The target is a bacterial PepSY domain-containing protein: MSDSDTSSDNKVTRSNVIDKVEAYEGHPLDTDTYTFKEPEQNEDGDWGFSILDKEGNLEGSYIVTSDGEVTKYDENGGEIE

The starting antibody Fv, numbered sequentially along each chain (H: for heavy, L: for light, no prefix for the target), is: VH: QVQLQESGPGLVAPSQSLSITCTVSGFSLTYSDVNWVRQPPGKGLEWLGMISRYDSTSYNSALKSRLSISKDNSKSQVFLKMNSLHTDDTARYYCARVYPRKKAYWGQGTTVTVSS VL: DIVLTQSPASLSASVGETVTITCRASGNIKNFAAWYQQKQGKSPQLLVYYASKLADGVPSRFSGSGSGTQYSLKINSLQPDDFGSYYCQHTYSYPTTFGGGTKLEIK

Predicted structure:
Amino acid sequence: MSDSDTSSDNKVTRSNVIDKVEAYEGHPLDTDTYTFKEPEQNEDGDWGFSILDKEGNLEGSYIVTSDGEVTKYDENGGEIE
Amino acid sequence: QVQLQESGPGLVAPSQSLSITCTVSGFSLTYSDVNWVRQPPGKGLEWLGMISRYDSTSYNSALKSRLSISKDNSKSQVFLKMNSLHTDDTARYYCARVYPRKKAYWGQGTTVTVSS
Amino acid sequence: DIVLTQSPASLSASVGETVTITCRASGNIKNFAAWYQQKQGKSPQLLVYYASKLADGVPSRFSGSGSGTQYSLKINSLQPDDFGSYYCQHTYSYPTTFGGGTKLEIK
């Protein structure tokens, strides 16, 4: 049963993975400052994508597990709180 | 541990300028945005502006002609400047780092009184 | 700029009651709403972000809800420690803004 909060759905899809990340961040992704690569799903069902500056340098990444847990990483692969 | 601490002048005369320094520790300004918020005595919170990790700024629309925010990443300091003070600018001034998903970190705030 | 209209401006309630505070935005903020509690003489503390997610350490008797332009903070089983002021904030875009606040007094 759906409620008013799309983050309560435990299925992560290409169409909602950005929504999961924005819910995690508490604000829209800043596409004026960054380029966010297309989310890709790995063989374990996790989603990932990179954060680049406008010159193409890696700034970080997100991983979203198949059950909706979001983790953010810095450009060196260290987990950001 | 993350900490923010404001340091300001306390008492300032009208028409003068206000300068407040926010000193941060436990995180890097190259990875975090810092916000400024004030609260007049007995009144609500008013967002003043922010400086991003890339030095870009945004300001409260009503105050932007009088505000300037800058930082020095190597000193872990963020600066608020407000020109042309009025008695209505009397408030407690905070700097804050907001982690939207878990915690917000606020300084204790510093009280600035604008009075002749 | 998006204006947040918060109501009520003040509220008295008894321990054990359930109270609801509302925040109406002048434009769609797409669940990018946060709620803060501020006790007298203290810095604000985050309760809720993204409309309904609880910040770390916040008791489950607090809950947030809403979508579009209408958002609410609900406090179940009100405790003496809950009195103070409450503020909504949108985090949808800069400039961000706060609601006018709600002063909650325990009767």

However plausible they seem, all structures and binding effects here are computed predictions, not measurements.

The first step combines H:Y31F, H:Y105W and L:S52N. H:Tyr31 packs against the target's Glu75 and hydrogen-bonds to it, H:Tyr105 grazes Glu81, and L:Ser52 has no stable contact. What is the predicted effect on binding?

Decline. The variant cannot be placed reliably on the target, and the starting design remains the reference, the best so far. Phenylalanine lacks tyrosine's hydrogen-bonding hydroxyl, a possible cause, though the other substitutions may contribute.

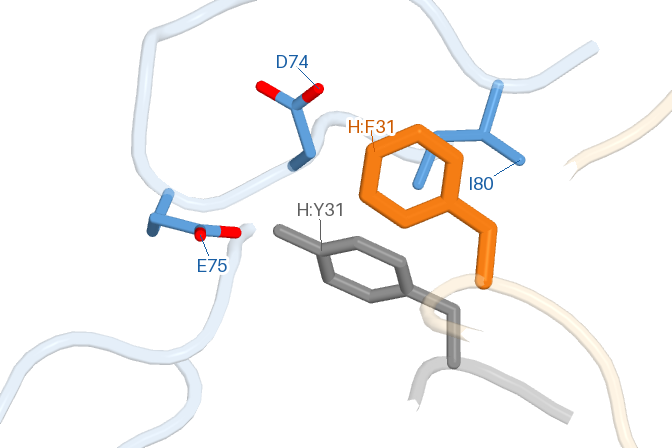
H:Y31F is shown with the old side chain in gray, the new one in orange, and target residues Asp74, Glu75 and Ile80 in blue. Each close-up shows one of several predicted models, with close polar atoms joined by dashes; a bond that most other predictions lack is treated as absent in the text.

H:Tyr99 has no lasting contact, H:Tyr105 brushes Glu81, and L:Lys53 rests against Ala23. Are H:Y99N, H:Y105H and L:K53Q together bad news for binding?

No, the prediction is about neutral, and the reference stays. H:Asn99 hydrogen-bonds to the Glu81 backbone and H:Tyr31 gains packing against Ile80, while H:His105 and L:Gln53 have no steady partners. Small gains and losses may cancel.

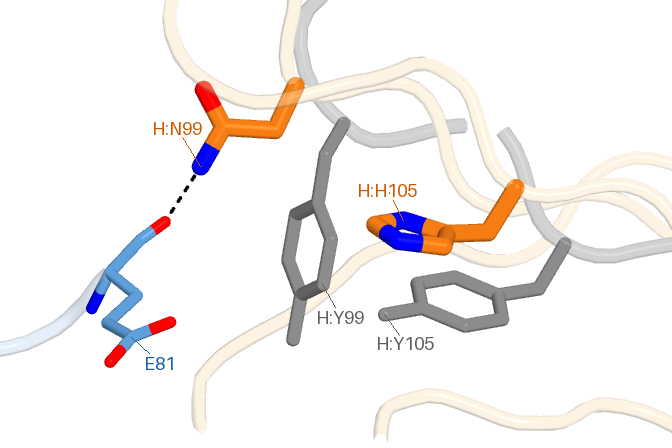
H:Y99N and H:Y105H are shown with Glu81.

H:Tyr54 packs against Thr33 and Tyr34 and hydrogen-bonds to Tyr34 and Glu59. H:Arg101 lies against Tyr24, hydrogen-bonding to it and to the Glu81 backbone, while L:Lys30 has no steady partner. Do H:Y54R, H:R101K and L:K30R improve complementarity?

Yes, modelled binding improves greatly, and this variant becomes the reference. H:Arg54 packs against Tyr34 and forms a salt bridge with Glu59, L:Arg30 forms another with Glu22, and H:Lys101 makes a backbone-to-backbone hydrogen bond with Glu25. Pairing positive side chains with this acidic surface probably helps, although no single substitution can take the credit.

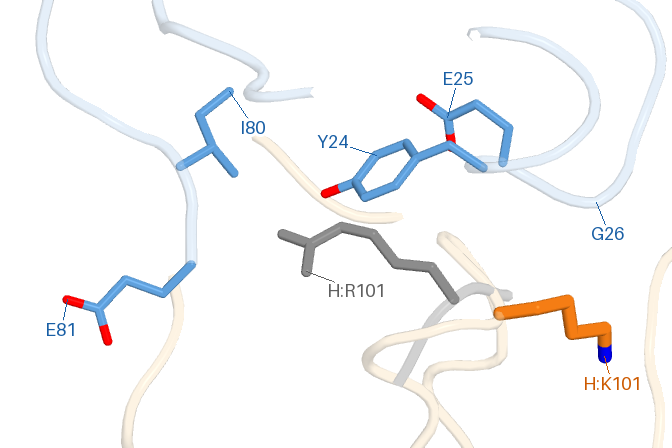
H:R101K is shown with Tyr24, Glu25, Gly26, Ile80 and Glu81.

H:Tyr31 now lies against Asp74 and Ile80 and hydrogen-bonds to Glu75. H:Arg97 grazes Glu81, and L:Phe32 covers Glu22, Gly26, His27 and Pro28. Is a colleague justified in expecting poorer binding from H:Y31R, H:R97K and L:F32L?

Yes, predicted binding is far poorer, and the substitutions are dropped. No dependable bound structure emerges to explain why. Leucine may be unable to reproduce the broad, flat contact of phenylalanine, but the tyrosine ring is lost in the same step.

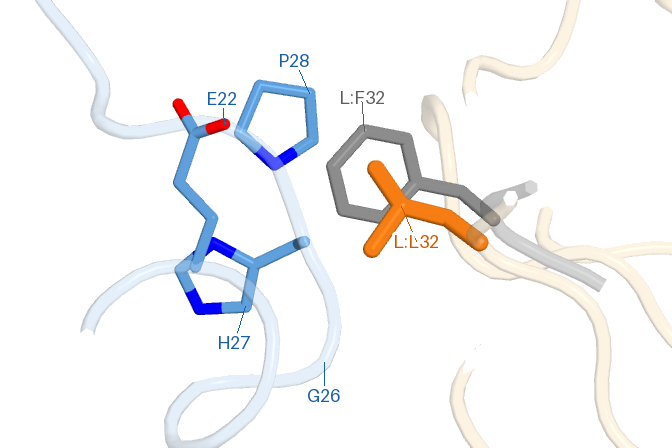
L:F32L is shown with Glu22, Gly26, His27 and Pro28.

L:Thr91 hydrogen-bonds to the backbone of Gly26. Does the L:T91K variant lose affinity?

Yes, it is predicted to, so threonine stays. L:Lys91 only skims Gly26, His27 and Pro28, and the hydrogen bond is gone. A long, flexible lysine probably cannot place its polar tip where the short threonine meets the target's loop.

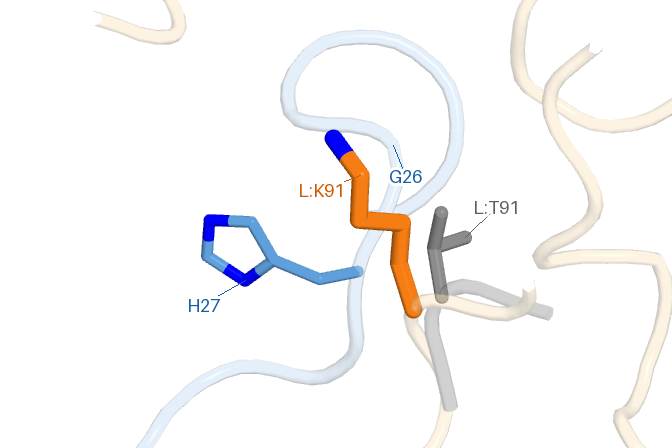
L:T91K is shown with Gly26 and His27.

H:Arg54 contacts Tyr34 and pairs with Glu59, L:Arg30 pairs with Glu22, and L:Phe32 covers Glu22 and the loop from Gly26 to Pro28. Is a variant with H:R54H, L:R30K and L:F32L worth synthesizing for tighter binding?

No, it is expected to bind far worse, and the reference stands. Its placement on the target is uncertain. Histidine is shorter than arginine and mostly uncharged, and lysine at L:30 made no stable contact in the starting design, so both salt bridges may be lost along with the phenyl ring.

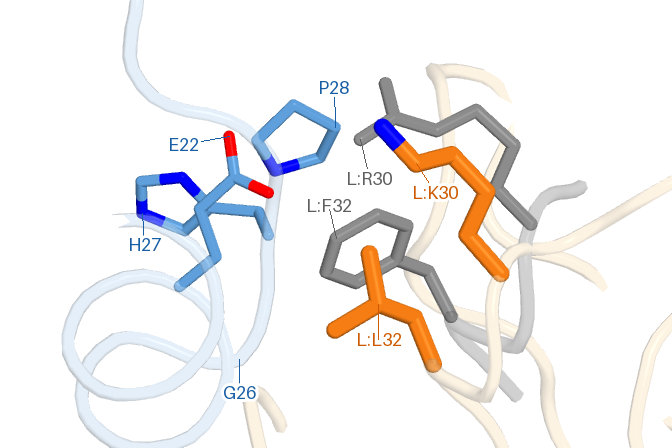
L:F32L and L:R30K are shown with Glu22, Gly26, His27 and Pro28.

H:Y31V replaces the tyrosine that lies against Asp74 and Ile80 and hydrogen-bonds to Glu75. Which word describes the computed consequence for binding?

Decline, so tyrosine is kept. H:Val31 retains only the Ile80 contact. Elsewhere, H:Arg97 gains a salt bridge with Glu81 and H:Lys101 packs against that residue, but these apparently do not offset what a small, nonpolar side chain gives up at Asp74 and Glu75.

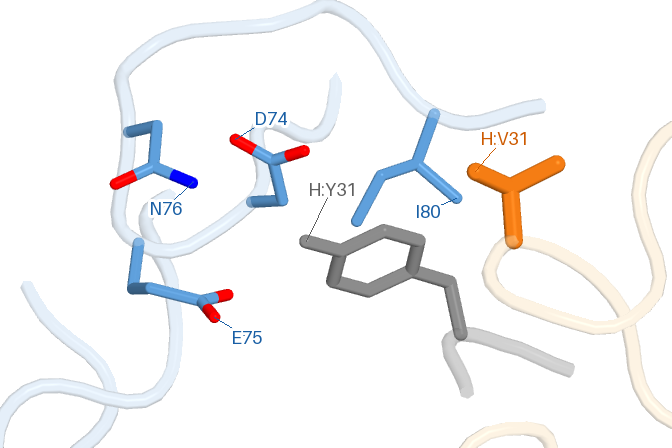
H:Y31V is shown with Asp74, Glu75, Asn76 and Ile80.

H:Arg53 forms a salt bridge with Glu59, H:Lys102 leans on Tyr24, and L:Arg30 pairs with Glu22. Frankly, do H:R53N, H:K102F and L:R30N spell trouble?

Yes, predicted binding suffers badly, and none is carried forward. The modelled complex is too uncertain to give contacts. Removing three positive charges, two of them paired with glutamates, plausibly weakens attraction to this acidic target.

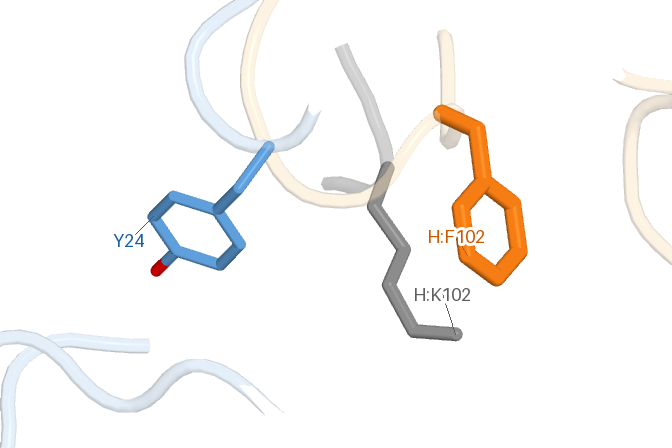
H:K102F is shown with Tyr24.

L:T91V replaces the threonine that hydrogen-bonds to the Gly26 backbone. Does it improve the fit at the interface?

No, computed binding worsens sharply, and threonine stays. L:Val91 makes only glancing contact with Gly26, His27 and Pro28. Valine has nearly the shape of threonine, with a methyl in place of the hydroxyl, so this lone substitution points strongly to the hydrogen bond as what matters.

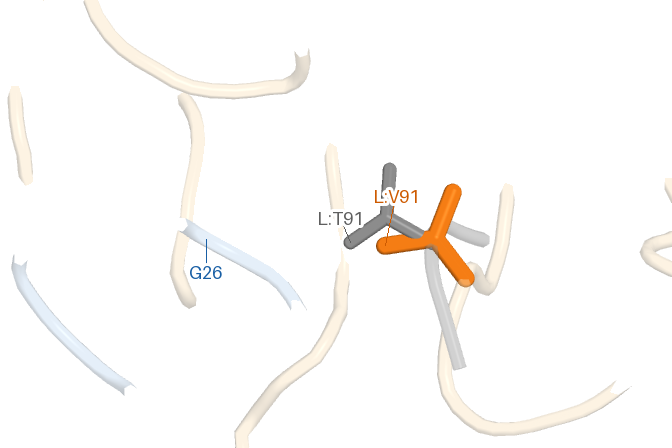
L:T91V is shown with Gly26.

Neither H:Ser52 nor L:Thr96 touches the target consistently, and L:Lys53 rests against Ala23. A colleague suspects that H:S52L, L:K53L and L:T96Y together weaken binding. Is that so?

No, the variant is predicted to bind more strongly and becomes the reference. H:Leu52 has no steady contact, L:Leu53 grazes Ala23, and L:Tyr96 just reaches His27. These faint contacts do not explain the gain. The bulkier residues might help support the binding loops.

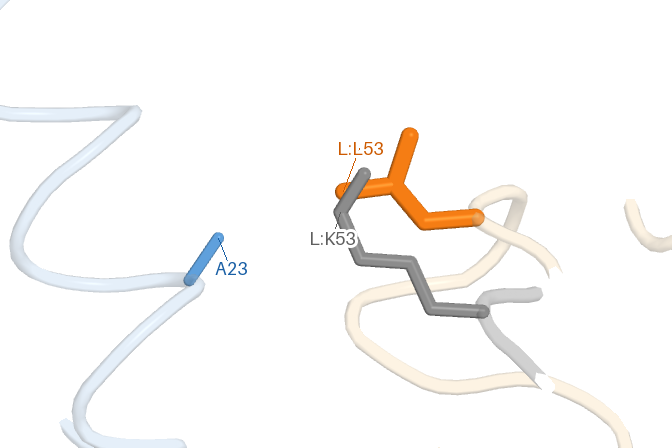
L:K53L is shown with Ala23.

H:Asp33 and H:Tyr99 have no stable target partners, and L:Tyr96 brushes His27. Does a variant with H:D33N, H:Y99A and L:Y96T give up affinity?

Yes, modelled affinity falls, so the reference is unchanged. None of the new residues contacts the target steadily, and the loss comes even though H:Arg53 is no longer near the like-charged Lys72. The contacts explain little, but removing two aromatic rings might leave the loops less well supported.

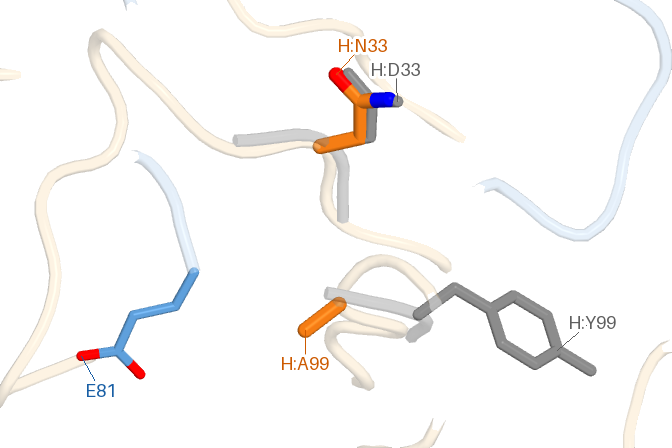
H:Y99A and H:D33N are shown with Glu81, with the old binder overlaid on the new pose.

In the current reference, H:Tyr31 packs against Asp74 and Ile80 but has no hydrogen bond to Glu75. Is H:Y31S worth making if the goal is tighter binding?

Probably not, since predicted binding is about the same, and tyrosine stays. H:Ser31 keeps the Ile80 contact, H:Arg53 gains a hydrogen bond to the Glu59 backbone, and H:Pro100 settles against Glu81. Serine's hydroxyl may suit these acidic surroundings better than valine does, although valine was compared with a reference that had a hydrogen bond to lose.

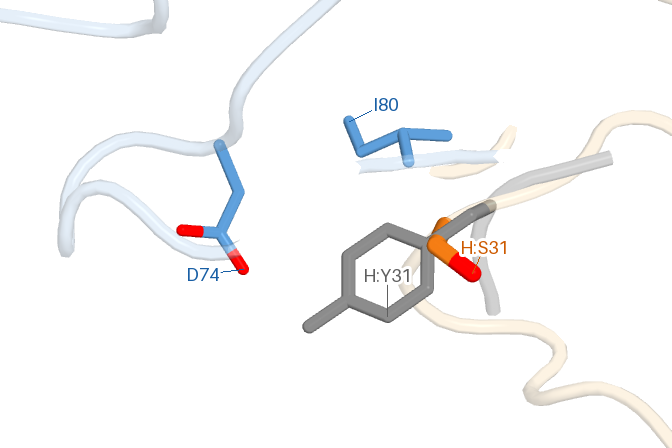
H:Y31S is shown with Asp74 and Ile80.

L:F32I replaces the ring that spans Glu22, Gly26, His27 and Pro28. How is binding expected to respond?

Decline, so phenylalanine is retained. L:Ile32 holds on to His27 and Pro28 but loses Glu22 and Gly26, while H:Tyr99 picks up packing against Glu25. The smaller, branched side chain seems unable to cover both the target's helix and the adjoining loop.

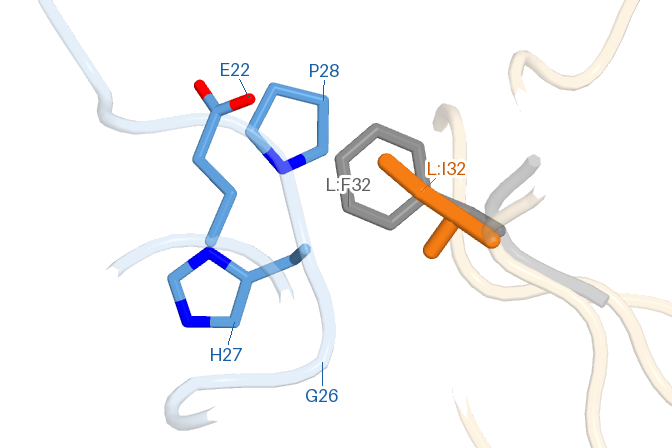
L:F32I is shown with Glu22, Gly26, His27 and Pro28.

H:Arg97 now hydrogen-bonds to the Glu81 backbone, H:Tyr99 has no steady contact, and L:Phe32 covers Glu22 and Gly26 through Pro28. Are H:R97H, H:Y99H and L:F32Q bad news?

Yes, computed binding suffers, and the reference holds. H:His97 loses Glu81, while H:His99 packs against that residue and bonds to its backbone. L:Gln32 lies along Gly26 through Pro28 and hydrogen-bonds to the backbones of Glu22 and His27. Polar groups must shed water to form such bonds, so these may not repay the lost aromatic packing, though the heavy-chain substitutions could also be responsible.

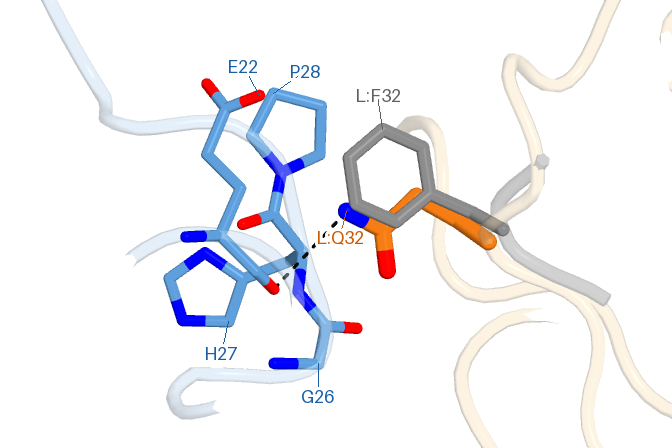
L:F32Q is shown with Glu22, Gly26, His27 and Pro28.

H:Tyr99 has no lasting contact with the target. Does H:Y99N, on its own, improve complementarity?

No, predicted binding is essentially unchanged, and the substitution is not kept. H:Asn99 only brushes Glu81. Neither side chain appears to contribute much directly in this reference.

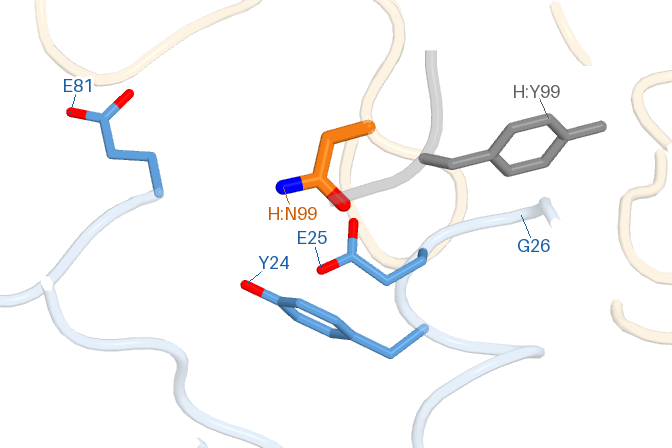
H:Y99N is shown with Tyr24, Glu25, Gly26 and Glu81.

H:Ser56 makes no stable contact with the target. Is it true, as a colleague thinks, that the H:S56I variant binds more poorly than the reference?

No, it is modelled to bind more strongly and becomes the reference. H:Ile56 lightly touches Thr33 and Tyr34, H:Tyr99 gains packing against Glu25, and H:Arg53 is no longer close to Lys72. Extra nonpolar contact and reduced charge repulsion may both help, though the direct contact is slight.

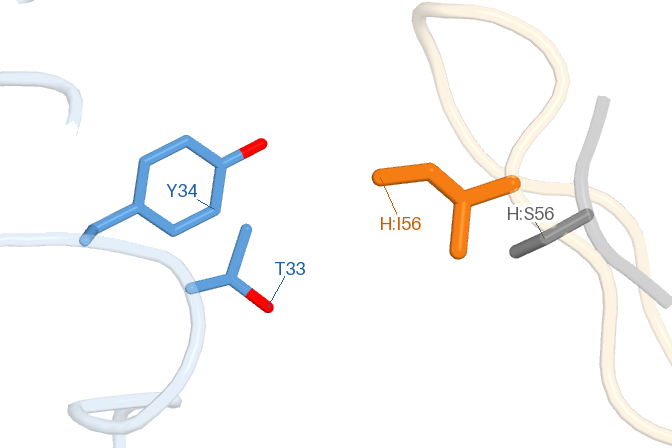
H:S56I is shown with Thr33 and Tyr34.

This variant is the best overall, with a confidently modelled interface and far better predicted binding than the start. It carries H:S52L, H:Y54R, H:S56I, H:R101K, L:K30R, L:K53L and L:T96Y: VH: QVQLQESGPGLVAPSQSLSITCTVSGFSLTYSDVNWVRQPPGKGLEWLGMILRRDITSYNSALKSRLSISKDNSKSQVFLKMNSLHTDDTARYYCARVYPKKKAYWGQGTTVTVSS VL: DIVLTQSPASLSASVGETVTITCRASGNIRNFAAWYQQKQGKSPQLLVYYASLLADGVPSRFSGSGSGTQYSLKINSLQPDDFGSYYCQHTYSYPYTFGGGTKLEIK

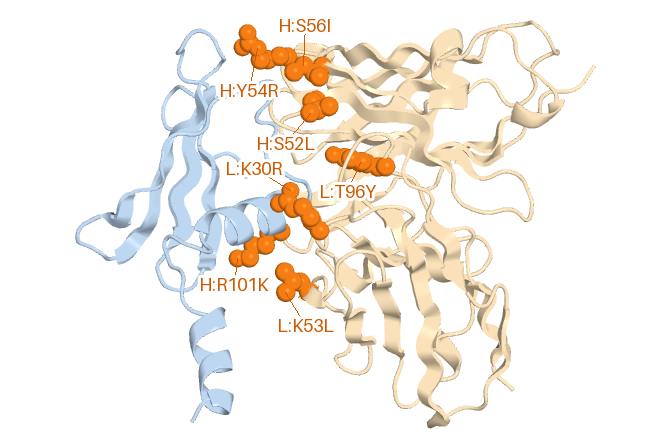
The final complex is shown with the target in pale blue, the binder in pale orange, and side chains that differ from the start as orange spheres.

For this target, the predictions favor arginines facing its glutamates: H:Arg53 with Glu59 and Glu75, H:Arg54 with Glu59, and L:Arg30 with Glu22. That evidence comes from combined substitutions. Single substitutions support an aromatic ring at L:32, spanning Glu22 and the loop from Gly26 to Pro28, and especially a threonine at L:91 to bond with the Gly26 backbone. Around these, L:Tyr50 covers Ala23, L:Tyr92 covers Pro28, and H:Tyr99, H:Pro100 and H:Lys101 line the stretch from Tyr24 to Gly26.

The predictions also favor isoleucine at H:56, and H:Leu52, L:Leu53 and L:Tyr96 as a set. They tolerate tyrosine or serine at H:31 and tyrosine or asparagine at H:99. They argue against stripping away the paired positive charges, replacing the L:32 ring with an aliphatic or amide side chain, giving up the hydroxyl at L:91, or placing valine at H:31.